Researcher: The target is Blue-light-activated protein from Methylobacterium gregans: MNAHLPAPSPVVLVVEDESLVRMVAVDILEDEGFTILEAANADEAWAILEGRADIGVLFTDVNMPGMMDGLALATLVAERWPHIRLVITSGRRGFGNSEMPDNGQFVQKPYRQIDLMSAIAHAA

The starting minibinder is: SLEEEERQLAELQEDARAVRTPEDFRALFEKYKDELKGLKSDRVFAAYMETLSETSRRVAAIEAQ

Modeller: Every structure and outcome here is a computed prediction, not a laboratory measurement.

Researcher: The first variant combines F29H, F45L and R57I. Binder F29, on helix 2, lies against target L20, M23, V24 and D27. On helix 3, F45 covers target P110, Y111 and R112, and R57 pairs with target E18. True or false: these swaps would favor binding.

Modeller: False; they are predicted to disfavor it. No reliable placement emerges, so contacts cannot tell us which swap matters.

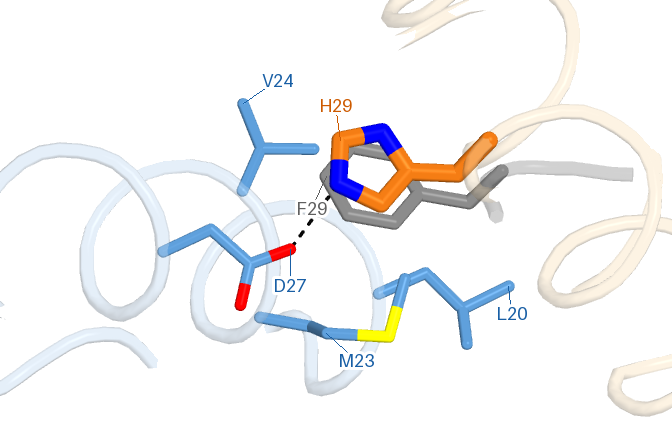
F29H beside target L20, M23, V24 and D27, with the old side chain gray, the new orange and target residues blue. The close-ups each come from a single predicted structure, whose polar contacts are dashed; the text goes by what most predictions agree on, which may be fewer bonds.

Researcher: E14A changes a helix 1 residue with no stable target contact. True or false: the binder now binds less well.

Modeller: False; predicted binding is about the same, and the start remains the incumbent. Alanine makes no stable contact either, which probably explains this, although binder F25 loses touch with target M23.

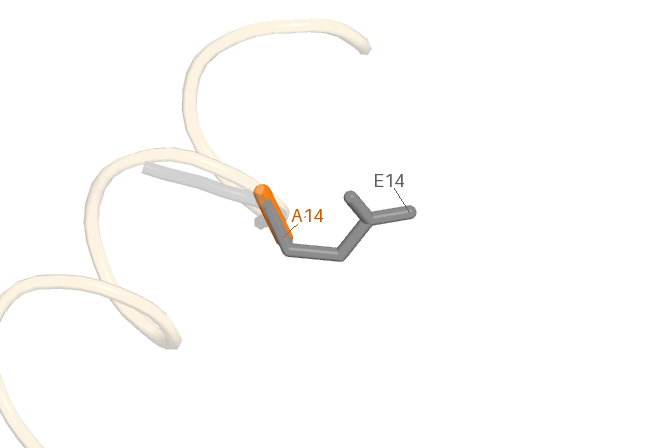
E14A, with no target residue near enough to draw.

Researcher: Binder L36, on helix 2, also lacks a lasting contact. After L36R, does the binder attach better?

Modeller: Yes, it is predicted to, and this becomes the incumbent. Arginine forms a salt bridge with target D27. Its long, positive side chain likely reaches an acidic patch that leucine cannot use.

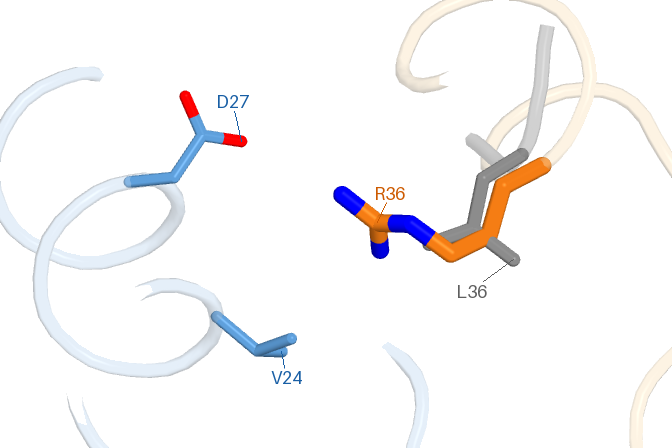
L36R beside target V24 and D27.

Researcher: F29M replaces the ring resting on target L20, M23, V24 and D27. True or false: relative to the incumbent, it would favor binding.

Modeller: False; predicted binding is far worse. Methionine keeps only V24, and binder V59 replaces L52 against target L20. A flexible chain probably cannot cover this largely hydrophobic surface as a flat ring does.

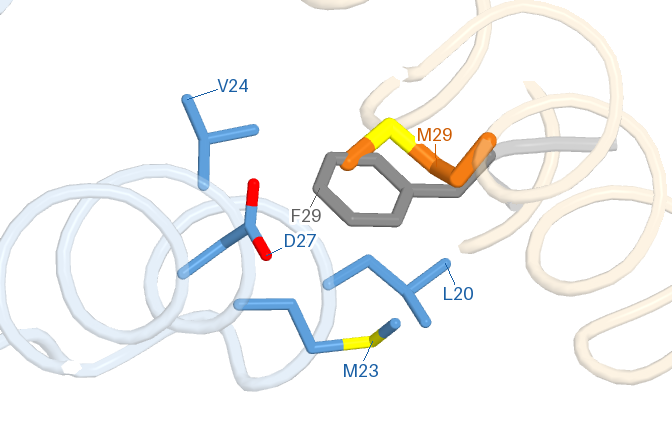
F29M beside target L20, M23, V24 and D27.

Researcher: Take K33A, R36Q and F45L. Binder K33 and R36 pair with target D27, while F45 covers the target's P110 to R112 loop. True or false: this variant no longer binds as well as the incumbent.

Modeller: True, it is expected to bind far less well, and has no dependable bound arrangement. Losing positive charge and an aromatic ring may both contribute.

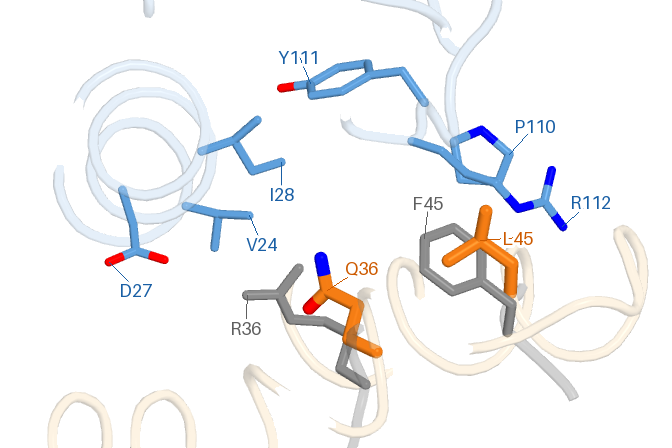
F45L and R36Q with target V24, D27, I28, P110, Y111 and R112.

Researcher: F29Y adds a hydroxyl to the ring spanning target L20, M23, V24 and D27. Does the binder attach better?

Modeller: No, it is modelled as attaching less well. Tyrosine hydrogen bonds to D27, but binder R36 and K37 lose their salt bridges there, and both the ring and binder L52 leave L20. The hydroxyl seems to displace better partners.

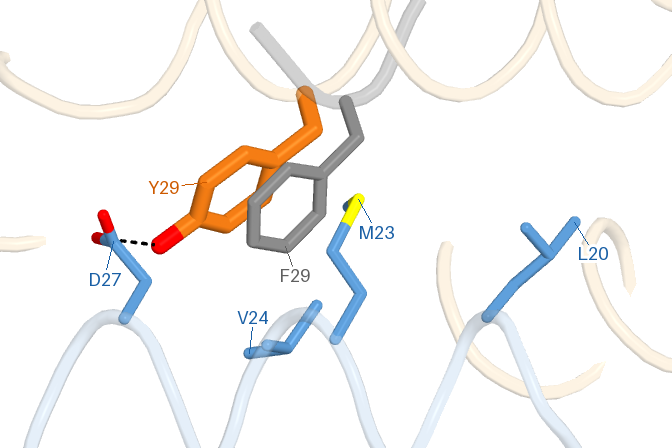
F29Y beside target L20, M23, V24 and D27.

Researcher: F29L, R36T and R57Y replace that same ring, the arginine paired with target D27, and an arginine that only grazes target E18 in the incumbent. True or false: they would favor binding.

Modeller: False; the prediction strongly disfavors them and gives no trustworthy placement. Lost packing and charge are plausible causes, but cannot be separated here.

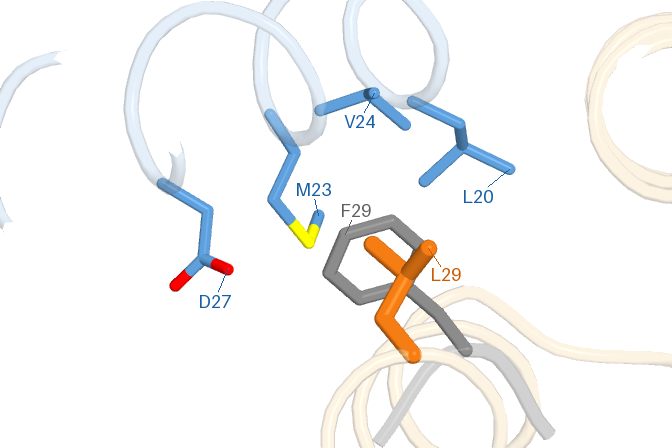
F29L beside target L20, M23, V24 and D27.

Researcher: K37L removes a helix 2 lysine bridging target D27 and D31. True or false: binding falls below the incumbent's.

Modeller: True, predicted binding weakens. Leucine merely brushes target Q113. Binder K33 picks up D31, but binder E30 comes near the like-charged D27, and binder F29 and L52 lose target L20. Leucine probably suits this acidic patch poorly.

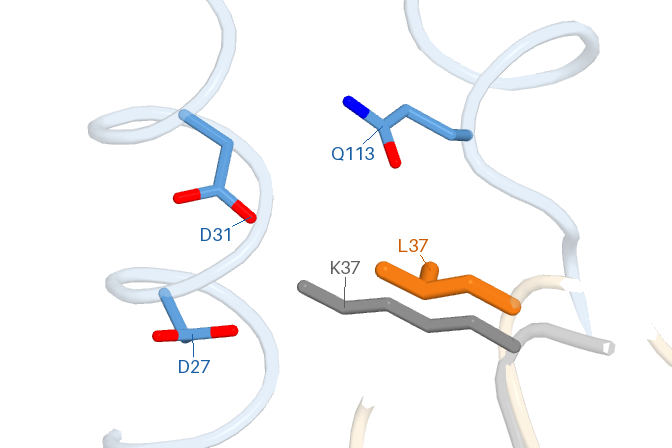
K37L with target D27, D31 and Q113.

Researcher: Binder K40, in a loop, skims target R112, F45 covers target P110 to R112, and R57 grazes target E18. After K40Q, F45Y and R57P, is attachment better?

Modeller: No, it is predicted to be far worse. Glutamine and proline remain marginal contacts. Tyrosine hydrogen bonds to the target's Y111 backbone but loses P110, while binder S56 and V59 replace F29 and L52 against target L20. Proline may distort helix 3, though its effect is not isolated.

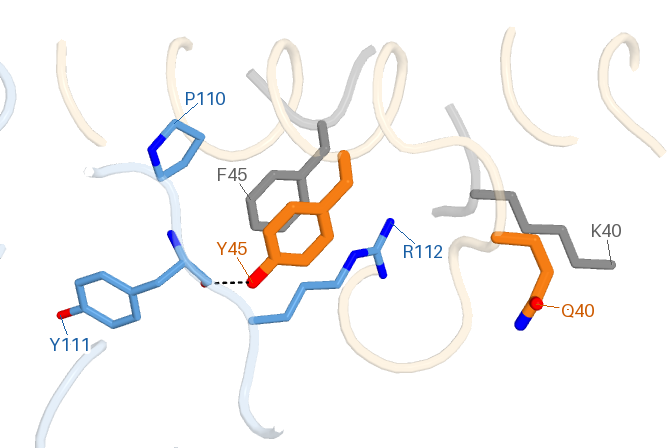
F45Y and K40Q beside target P110, Y111 and R112.

Researcher: K33A, K37Y and L52Y replace the lysines facing target D27 and D31, and the helix 3 leucine touching target L20. True or false: they would favor binding.

Modeller: False; computed binding is far worse, and the binder sits differently. Its A33 brushes target Y111 and R112, Y37 has no stable partner, and Y52 meets target P110. The original side chains may together set the orientation.

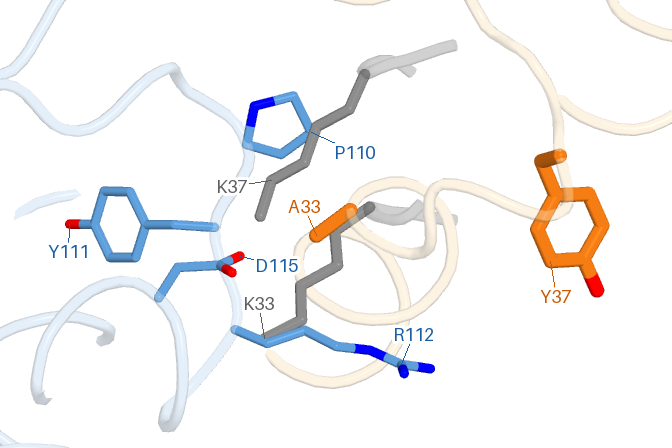
K33A and K37Y, with the old binder laid onto the new pose, near target P110, Y111, R112 and D115.

Researcher: Binder R26 leans on target M23, D42 on helix 3 pairs with target R112, and R57 skims target E18. True or false: with R26G, D42L and R57H, it binds less well.

Modeller: True, far less well in the prediction, with no convincing placement. Glycine may loosen helix 2, and leucine cannot form a salt bridge, but the blame cannot be divided.

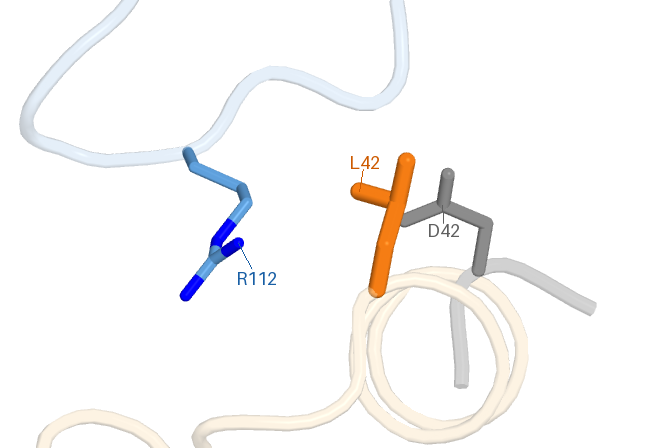
D42L beside target R112.

Researcher: Now F29L alone replaces the ring over target L20, M23, V24 and D27. Does the binder attach better?

Modeller: No, predicted attachment is far weaker. Leucine keeps M23 and V24, but binder F25 loses M23, K37 loses D27 and L52 loses L20. New polar contacts elsewhere apparently cannot compensate. As with methionine, hydrophobicity without the ring's shape seems insufficient.

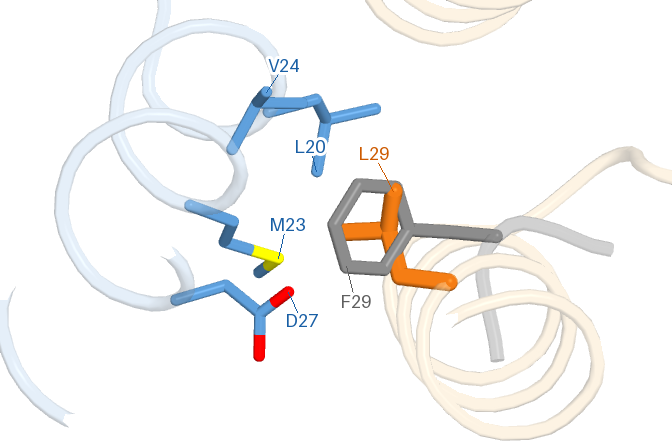
F29L with target L20, M23, V24 and D27.

Researcher: F45L alone shrinks the side chain covering target P110, Y111 and R112. True or false: it would favor binding.

Modeller: False; it is expected to disfavor binding. Leucine loses Y111, although binder K40 gains a backbone hydrogen bond to R112. Spanning this loop probably takes an aromatic ring.

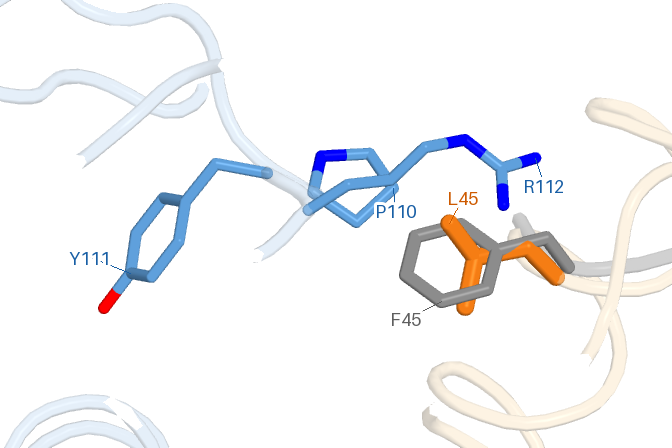
F45L beside target P110, Y111 and R112.

Researcher: R57Y alone replaces the arginine grazing target E18. True or false: the binder no longer binds as well.

Modeller: True, modelled binding is weaker. Tyrosine rests against E18 and hydrogen bonds to it, so the contacts do not explain the loss. Positive charge near that glutamate may matter even without close pairing.

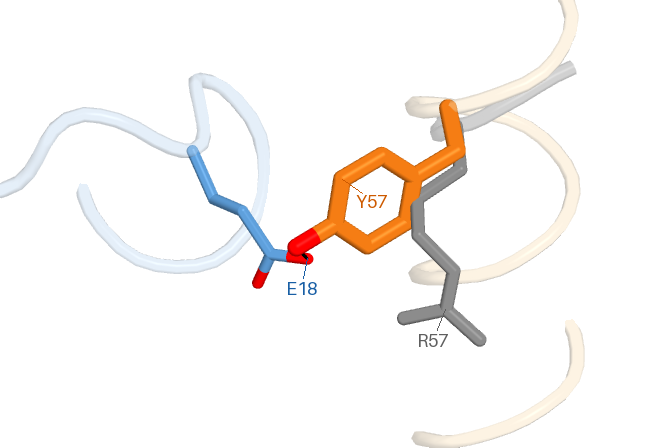
R57Y beside target E18.

Researcher: Consider F25E and A27R on helix 2, with T55V on helix 3. Binder F25 touches target L20 and M23, while A27 and T55 have no lasting contact. Is attachment better?

Modeller: Yes, it is predicted to be far better, making this the incumbent. Binder E25 hydrogen bonds to target S19 and, with V55, lies against L20; R27 finds no stable partner. Binder R36 and M49 now reach target V24, and S56 meets target E18, though K33 loses its bridge to target D27. A closer fit around L20 may help, but no single swap can be credited.

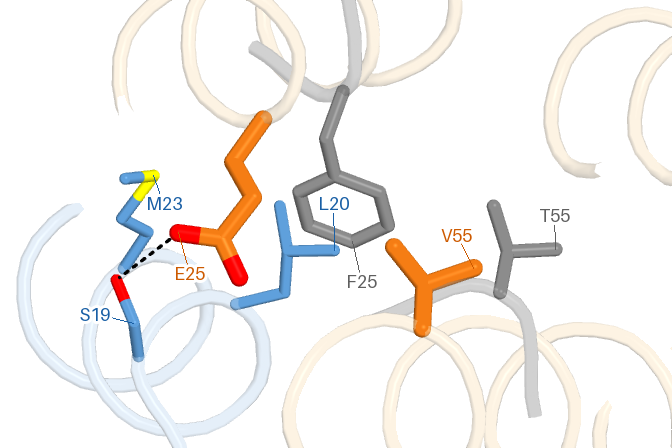
F25E and T55V beside target S19, L20 and M23.

Researcher: Binder K37 bridges target D27 and D31, F45 covers target P110 to R112, and L52 touches target L20. True or false: relative to the new incumbent, K37A, F45Y and L52F would favor binding.

Modeller: False; predicted binding is about the same, so the incumbent stays. Alanine loses the bridges. Tyrosine keeps the loop contacts and hydrogen bonds to the target's Y111 backbone, while phenylalanine spans target L20 and V24. Those gains may offset the lost charge.

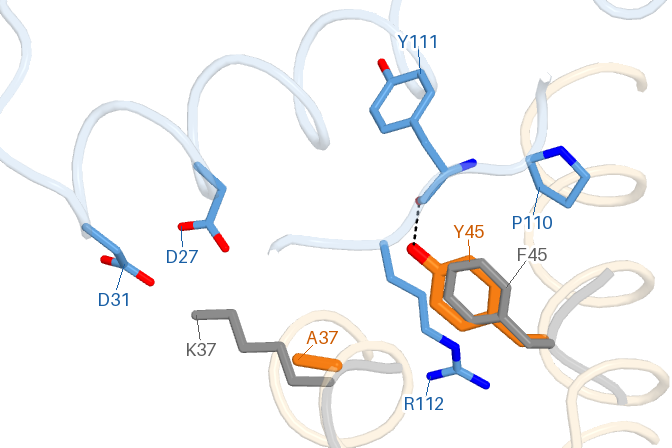
F45Y and K37A with target D27, D31, P110, Y111 and R112.

Researcher: Which design is best overall?

Modeller: The one carrying L36R, F25E, A27R and T55V, predicted to bind far better than the start: SLEEEERQLAELQEDARAVRTPEDERRLFEKYKDERKGLKSDRVFAAYMETLSEVSRRVAAIEAQ

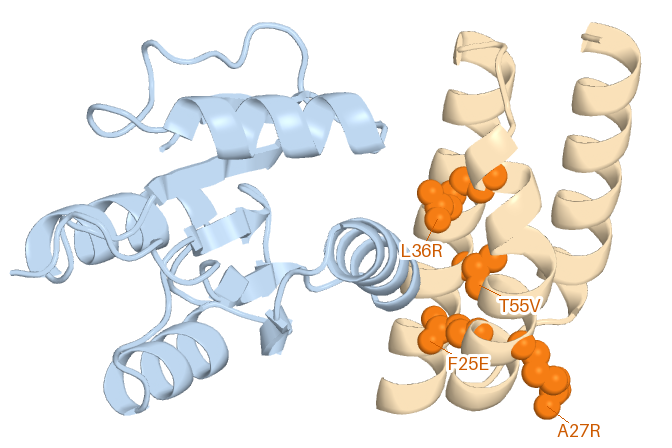
The final complex, with the target pale blue, the binder pale orange and side chains changed from the start as orange spheres.

Researcher: What does this target want from a binder?

Modeller: The predictions favor a hydrophobic center edged with complementary charges. Keep phenylalanine at binder position 29, against target M23 and V24, and an aromatic ring at 45, over target P110 to R112. Around target L20, the favored design has hydrophobic side chains at 52 and 55, with E25 reaching target S19.

For the target's acidic D27 and D31, the predictions favor arginine at 36 and lysine at 37, though alanine at 37 is tolerated alongside other swaps. They also favor arginine at 57, near target E18. Binder D42 pairs with target R112, but is never changed alone.

Avoid methionine, leucine or tyrosine at 29, and leucine at 37 or 45. Be wary of swaps that pull binder L52 off target L20, a recurring feature of weaker predictions, and do not assume that a new hydrogen bond repays a lost charge.